Notebook on a helical minibinder for a DUF7878 domain-containing protein from Hymenobacter

The chemical problem here is a surface of mixed character. Acidic side chains sit close to exposed methionine, leucine and aromatic residues, with a lysine and small residues such as glycine and alanine nearby. A binder has to answer the charges without giving up contact with the greasy patches. The target is a DUF7878 domain-containing protein from Hymenobacter, and the binder is a 63-residue minibinder that meets it with two helices. Every structure and every change in binding described here is computed, and none has been checked by experiment.

Target sequence: MTDTDLKLEFTIQRCPTDDQLKYALAYLEGELIIKIDEQVYFHEPGIMLVEFGIVLNKWLAKVKATDQAVPMEYFTMDHDAGEGAILTLKPVDNACYLIHSIWQKSACPRLMNEQELTVAATSFIEGLHTELGRRGLVGLVATLS
Starting binder sequence: MKTREERRAERKVERNRLYEEQSDEFEERVRRELGDVSEIDMAKLKADFFFVFAPEFRKEHDN

Predicted structure:
């Protein structure tokens, strides 16, 4: 059994109603679960999953455009930004990051390399894209392209 | 004494209201300047616009 991995998992808890489709980005919510080495690091309901996916996509694009590590901070529309980001990828050097969250269940147990972060982010986005497509949420699918 | 869940729920109401307002204003501007666009293209434009609401986006361009 591999003892090291990083997984960004989700479940959809709430979909926009027909009246909310015009604002679907704000009304598609679910759980975000981050597991580091099979331990739950972060588990929060009611996350605007597509908002998070957009932030990850922009981070991925920046990472691909440079040979330097790229910081990332995710703030939600529904928390006090003065408390800090609910997810931070803080570069330690050109290839490694420290993960932090104001809502972490425990301190991140180790440094994360860029490749494992990009694999997990890509997997999250691909999984979300597929699930939105299965549910017929075409506008939201388009936002994750 | 409020829980995190209660604080998020309160903030969510106001942020959803602001999102709808800004989304409607943005859509009106797009239609005025670009004419009819598909619902898919509108969704893509709104997603690009989304970072205007995020507190970090408002800091990014200046800081």

In the starting model, the binder's helix 1 carries most of the charged contacts. R4 and R8 pair with the target's E44, R11 with D80, K12 with E29, and D24 and E27 with K22. Helix 2 is greasier: F50 lies against L25, E51 and M77, and F51 against V55 and K58. Each candidate below changes the current parent sequence, which is replaced only when a candidate scores above it.

The first candidate carries A to I at position 43, on helix 2, where the alanine touches the target's G139. Computed binding stays level, and the parent sequence is kept. I43 still meets only G139. Elsewhere K12 gains a hydrogen bond to the backbone of G46, while E27 loses its salt bridge with K22. The extra aliphatic bulk probably adds little because it finds no new partner.

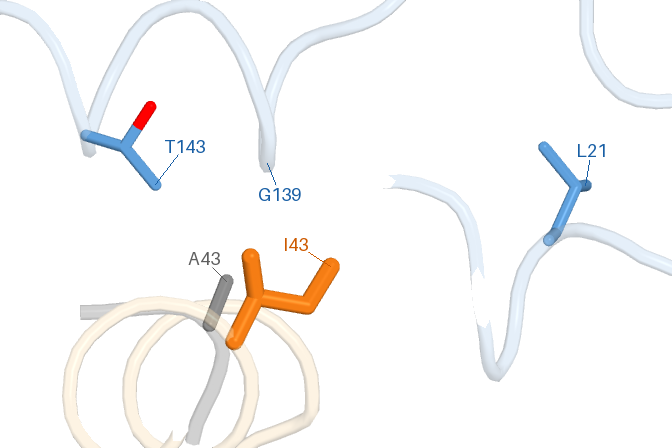
A to I at position 43, with the old side chain in gray, the new one in orange and the target's L21, G139 and T143 in blue. Dashes in these pictures mark polar contacts in a single prediction; some don't hold up in repeat predictions, and the text doesn't count them.

The next candidate pairs R to N at position 11 with K to D at position 44. R11 lies along the target's D78, H79 and D80 and forms a salt bridge with D80; K44 rests on A142. The pair is predicted to diminish binding, so the parent sequence stays. N11 keeps a hydrogen bond to the backbone of D78, but D44 has no lasting contact. Loss of positive charge beside acidic residues is a likely cause, though the two mutations cannot be separated.

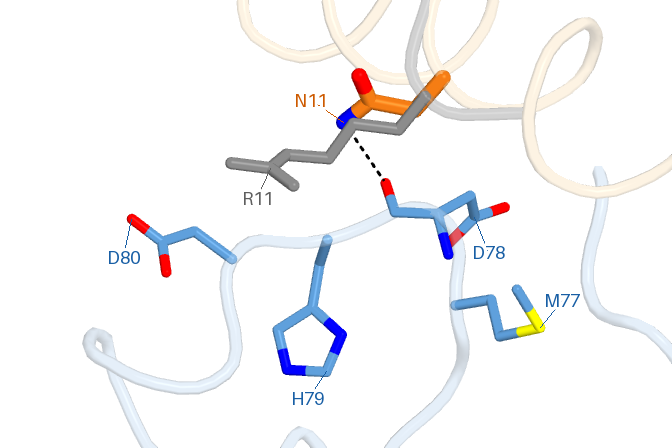
R to N at position 11, with the target's M77, D78, H79 and D80.

Two mutations come together again: Y to L at position 19 and K to V at position 44. Y19 touches the target's Y23, L25, A26 and M77, and K44 touches A142. This candidate scores below the parent sequence, which is retained. L19 holds on to A26 and M77 but loses Y23 and L25, while V44 still meets A142. The smaller, non-aromatic leucine may simply cover less of the target, but the pairing leaves that unproven.

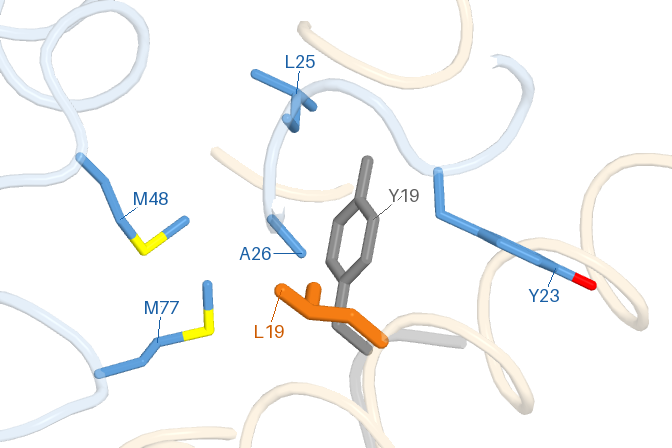
Y to L at position 19, with the target's Y23, L25, A26, M48 and M77.

D to V at position 24 is tested alone. The aspartate forms a salt bridge with the target's K22 and both hydrogen-bonds and packs against Y23. Computed binding goes down, and the parent sequence is unchanged. V24 keeps only a marginal touch on Y23. Valine has no charge to offer a lysine, which probably accounts for the loss.

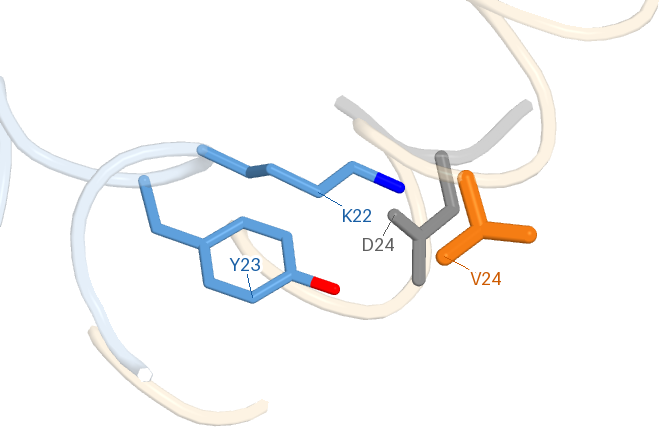
D to V at position 24, with the target's K22 and Y23.

Another candidate combines F to D at position 50 with E to N at position 56. F50 sits against the target's L25, E51 and M77; E56 makes only slight contact with F75. The result is a large predicted loss, and the parent sequence remains. The model no longer places the binder reliably, so there are no new contacts to read. An acidic group in place of an aromatic one, near greasy residues and the acidic E51, is a reasonable suspect, although N56 is present too.

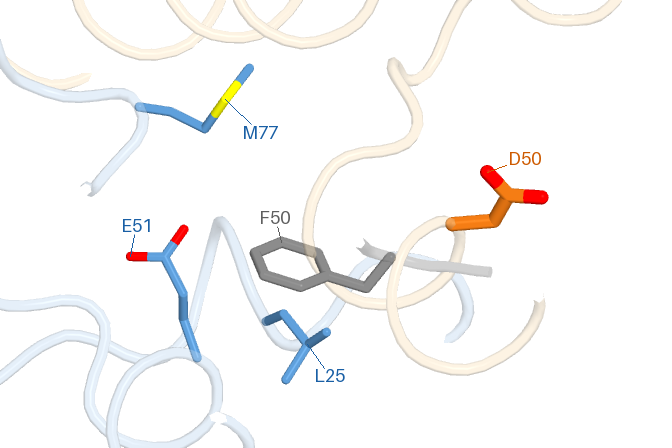
F to D at position 50, with the target's L25, E51 and M77.

E to W at position 27 is now joined by A to Y at position 43. E27 pairs with the target's K22, and A43 touches G139. Computed binding goes down sharply, and the parent sequence is kept. Again the binder has no trustworthy placement. Tryptophan cannot pair with K22, but the isoleucine variant at position 43 also loses that salt bridge at no predicted cost, so the cause stays open.

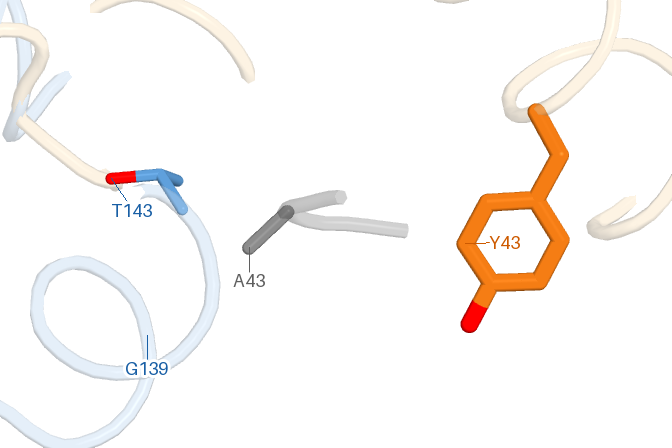
A to Y at position 43, laid onto the earlier design's pose, with the target's G139 and T143.

Position 12 changes from K to L, together with K to H at position 44. K12 forms a salt bridge with the target's E29 and also touches D78, although it lies near the like-charged R14 of the target; K44 touches A142. The pair scores far below the parent sequence, which stays in place. No dependable interface is modelled. Leucine cannot answer the charge of E29, a likely part of the problem, but the histidine's share is unknown.

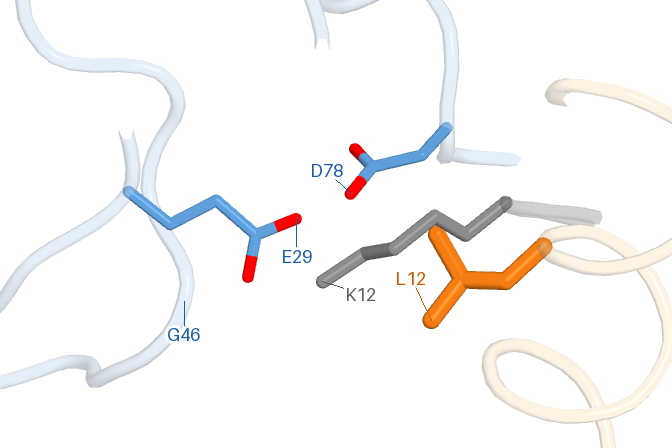
K to L at position 12, with the target's E29, G46 and D78.

A to F at position 43 returns to the spot where alanine touches only the target's G139. This time there is a predicted gain, and the candidate becomes the parent sequence. F43 reaches A24 and L140 as well as G139, and K12 again bonds to the backbone of G46. F50 gives up L25 and E51. The broad aromatic side chain probably pays off by covering nonpolar surface that isoleucine does not reach.

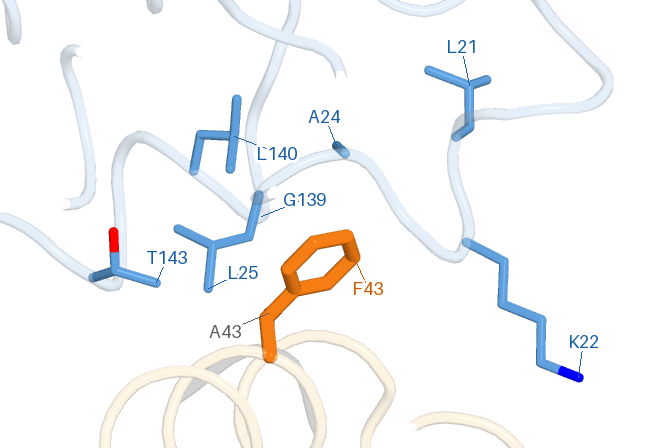
A to F at position 43, with the target's L21, K22, A24, L25, G139, L140 and T143.

On this new parent sequence, E to R at position 20 is combined with K to L at position 44. E20 packs against the target's Y23 and Y27 and hydrogen-bonds to Y27; K44 meets A142. The pair is predicted to diminish binding and is not carried forward. R20 keeps its bond to Y27 and its contact with Y23, and L44 even adds T143. These contacts do not explain the drop, though the reversed charge at position 20 may matter.

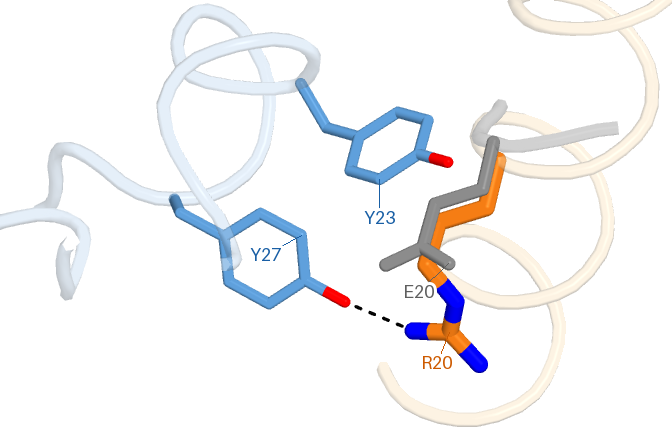
E to R at position 20, with the target's Y23 and Y27.

S to D at position 23 is a single mutation at a residue that rests on the target's Y23. The candidate scores below the parent sequence, which stands. D23 gains a salt bridge with the target's K22 and keeps Y23, yet E20 loses its packing on Y27 and D24 its packing on Y23. The added acid may disturb its acidic neighbours, so that the new salt bridge costs more than it returns.

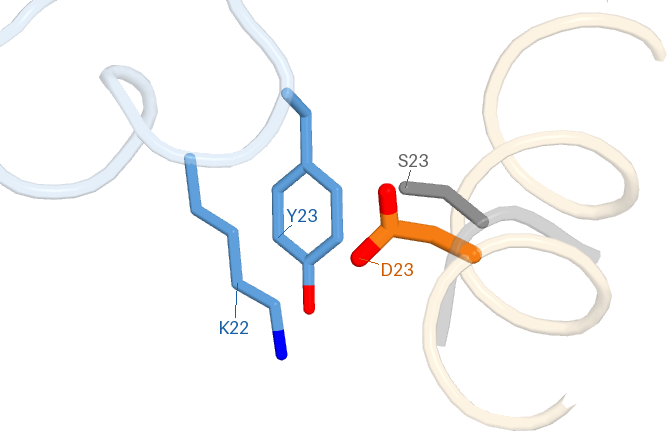
S to D at position 23, with the target's K22 and Y23.

Next come R to K at position 15 and A to K at position 54. R15 bonds to the backbone of the target's A26, forms salt bridges with E29 and D78, and packs on M48 and M77; A54 has no lasting contact. Computed binding goes up, and both mutations enter the parent sequence. K15 keeps most of this but gives up the salt bridge with D78, as does R8. K54 finds no settled partner. The contacts do not explain the gain; at least the positive charge at position 15 is conserved.

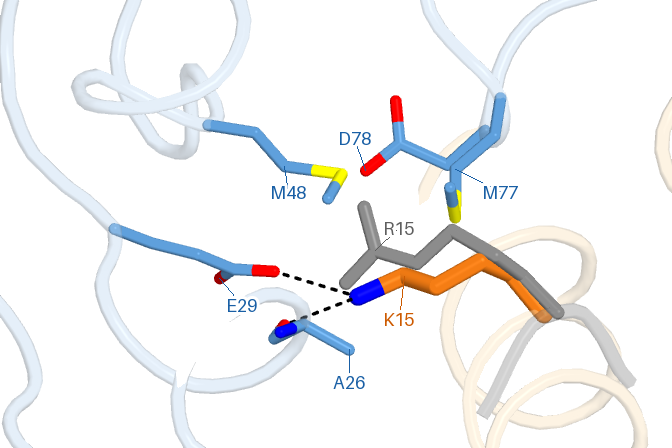
R to K at position 15, with the target's A26, E29, M48, M77 and D78.

R to W at position 8 replaces a residue that pairs with the target's E44, bonds to the backbone of P45 and G46, and packs on W103. The candidate ends up about even with the parent sequence, which is kept. W8 touches D78 and W103 but loses the bonds to E44, P45 and G46. Meanwhile R11 pairs with E83, and K15 with D78. Aromatic contact with W103 may offset the lost polar contacts.

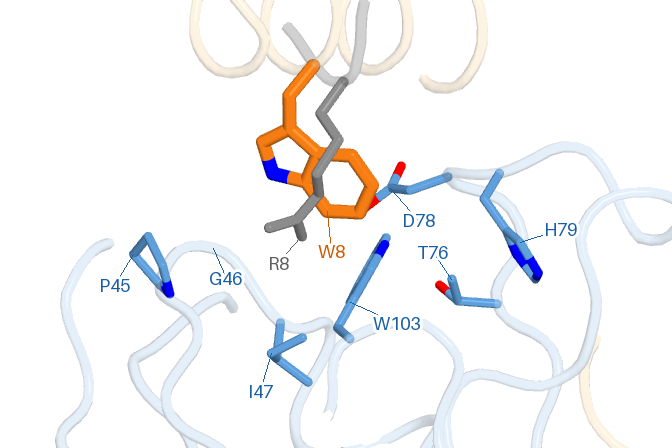
R to W at position 8, with the target's P45, G46, I47, T76, D78, H79 and W103.

Helix 2 then receives K to R at position 44 and A to G at position 47. K44 touches the target's A142, and A47 touches L25 and T143. No clear change in binding is predicted, so the parent sequence holds. R44 adds a hydrogen bond to the backbone of A142, whereas G47, without a side chain, leaves only faint contact with L25 and I54. A small gain and a small loss may cancel.

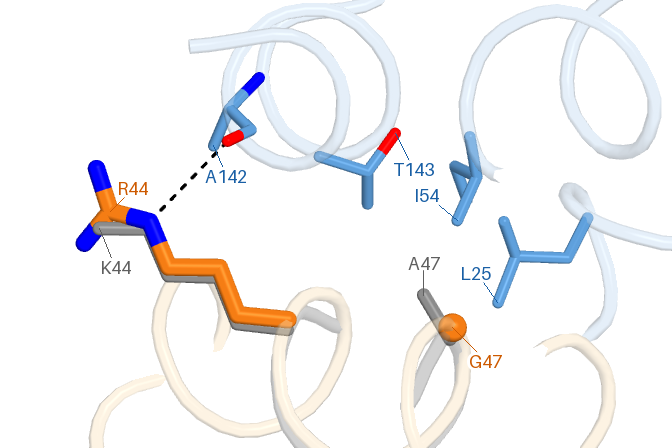
K to R at position 44 and A to G at position 47, with the target's L25, I54, A142 and T143.

R to D at position 11 is paired with Y to L at position 19. R11 lies on the target's D78, H79 and D80, and Y19 on Y23, A26 and M77. A large predicted loss follows, and the parent sequence stays. D11 has no lasting contact, L19 keeps only M77, and K15 loses A26, E29 and M48. An acid placed near D78 and D80 should be repelled, but the leucine may also contribute.

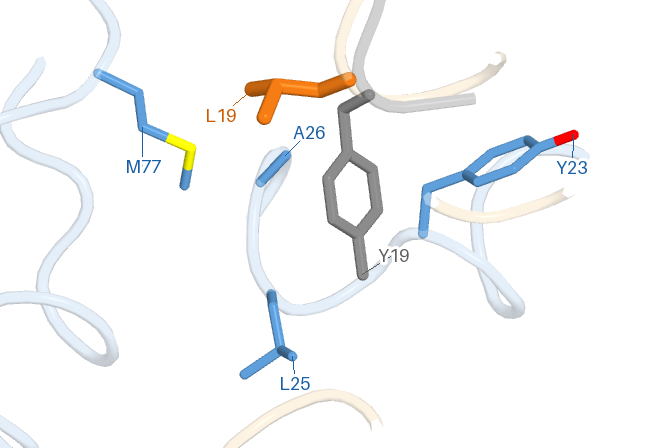
Y to L at position 19, with the target's Y23, L25, A26 and M77.

Toward the end of helix 2, P to E at position 55 joins R to F at position 58. P55 has no lasting contact, while R58 packs on the target's F75 and T76. The pair scores above the parent sequence and replaces it. F58 extends the contact to M77 and A81, and R8 recovers its salt bridge with D78. E55 still touches nothing steadily. The added aromatic surface near F75 and M77 is a plausible source of the gain, without excluding a role for E55.

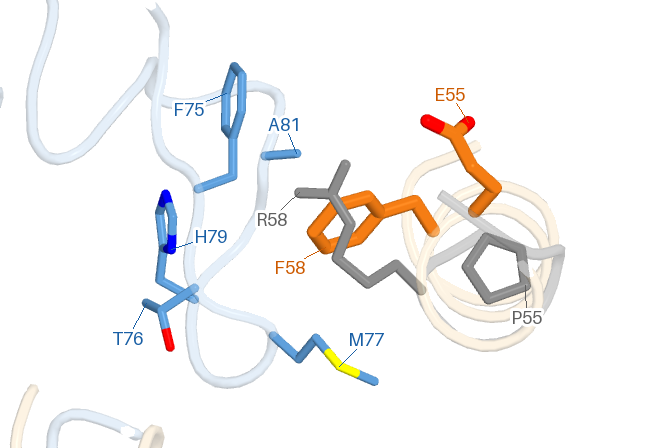
R to F at position 58 and P to E at position 55, with the target's F75, T76, M77, H79 and A81.

I to S at position 40 trims a side chain that touches the target's V138 and A142. Computed binding is essentially unchanged, and the parent sequence is kept. S40 has only a slight touch on A142, while K15 regains its bond to the backbone of A26. The isoleucine's small contact probably contributes little.

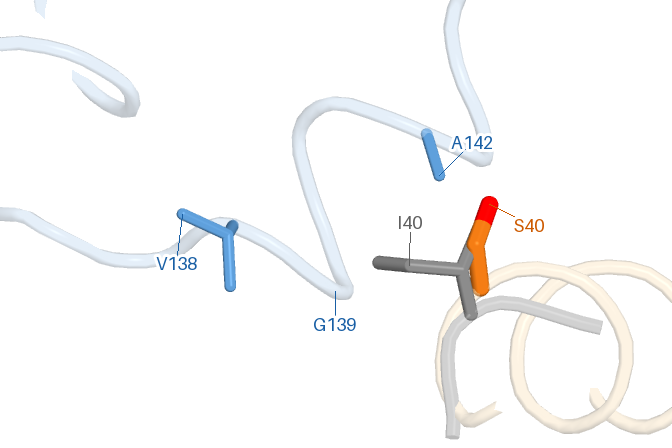
I to S at position 40, with the target's V138, G139 and A142.

F to W at position 43 comes with F to N at position 58. F43 touches the target's A24 and G139; F58 covers F75, T76, M77 and A81. The pair is predicted to boost binding and becomes the parent sequence. W43 meets K22, L25, G139 and T143, while N58 swaps its packing for a hydrogen bond to the backbone of T76. K12 regains its packing on E29. The larger aromatic side chain may help, but the share due to N58 is unresolved.

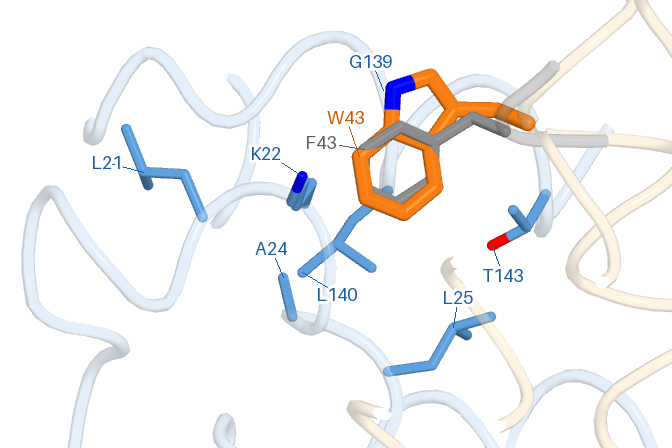
F to W at position 43, with the target's L21, K22, A24, L25, G139, L140 and T143.

K to F at position 12 is tried with F to M at position 53. K12 now pairs with the target's E29 and D78 and bonds to the backbone of G46; F53 packs on M77. The candidate shows a predicted loss, leaving the parent sequence in place. F12 touches R14 and E29 but has no charge for the acids, the likeliest reason for the drop. M53 keeps M77, though its effect is not isolated.

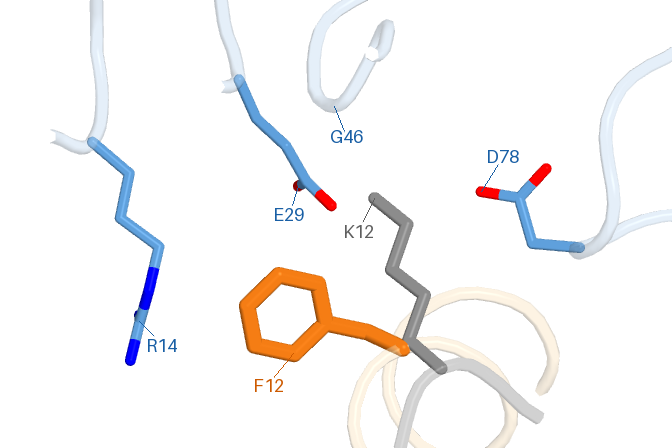
K to F at position 12, with the target's R14, E29, G46 and D78.

The best design overall is therefore the parent sequence that carries W43 and N58. It differs from the start by A to W at position 43, R to K at 15, A to K at 54, P to E at 55 and R to N at 58, and it scores far above the start in computed binding. In its final model, K54 also pairs with the target's E51.

Final binder sequence: MKTREERRAERKVEKNRLYEEQSDEFEERVRRELGDVSEIDMWKLKADFFFVFKEEFNKEHDN

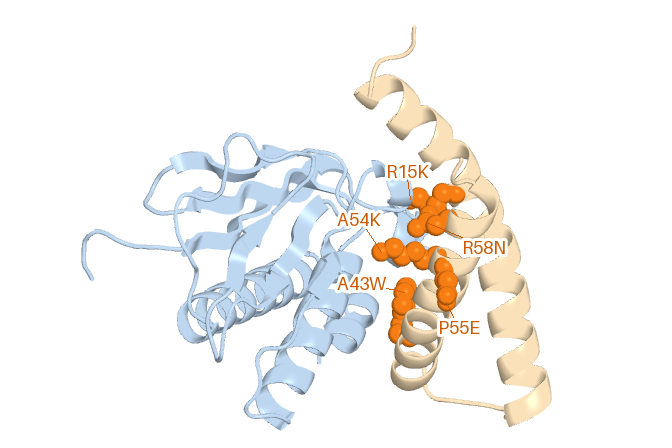
The whole final complex, with the target in pale blue, the binder in pale orange and the side chains that differ from the start as orange spheres.

Taken together, the predictions favor a binder that keeps positive charge on helix 1 facing E29, D78 and D80. Both replacements of K12 and both of R11 lose, each alongside a second mutation, so the lesson is consistent but not isolated. Position 15 accepts lysine for arginine. Position 8 is more tolerant, since tryptophan there holds level. Around K22 and Y23, the predictions favor keeping D24 acidic and S23 small and uncharged; both were tested singly. Y19 also looks worth keeping, although leucine was only tried there in company.

On helix 2, position 43 favors a broad aromatic side chain near G139. Phenylalanine gains on its own and isoleucine does not; tryptophan gains and tyrosine fails only in pairs, so those two remain less certain. F50 is best left greasy, with the same caution about its paired test. Position 58 appears in gains both as phenylalanine and as asparagine, so it has no single clear preference. Positions 40 and 44 touch the edge of the site, and no change at either gives a predicted gain. What the predictions most consistently warn against is removing charge that faces an opposite charge, or placing an acid where the target is already acidic or greasy.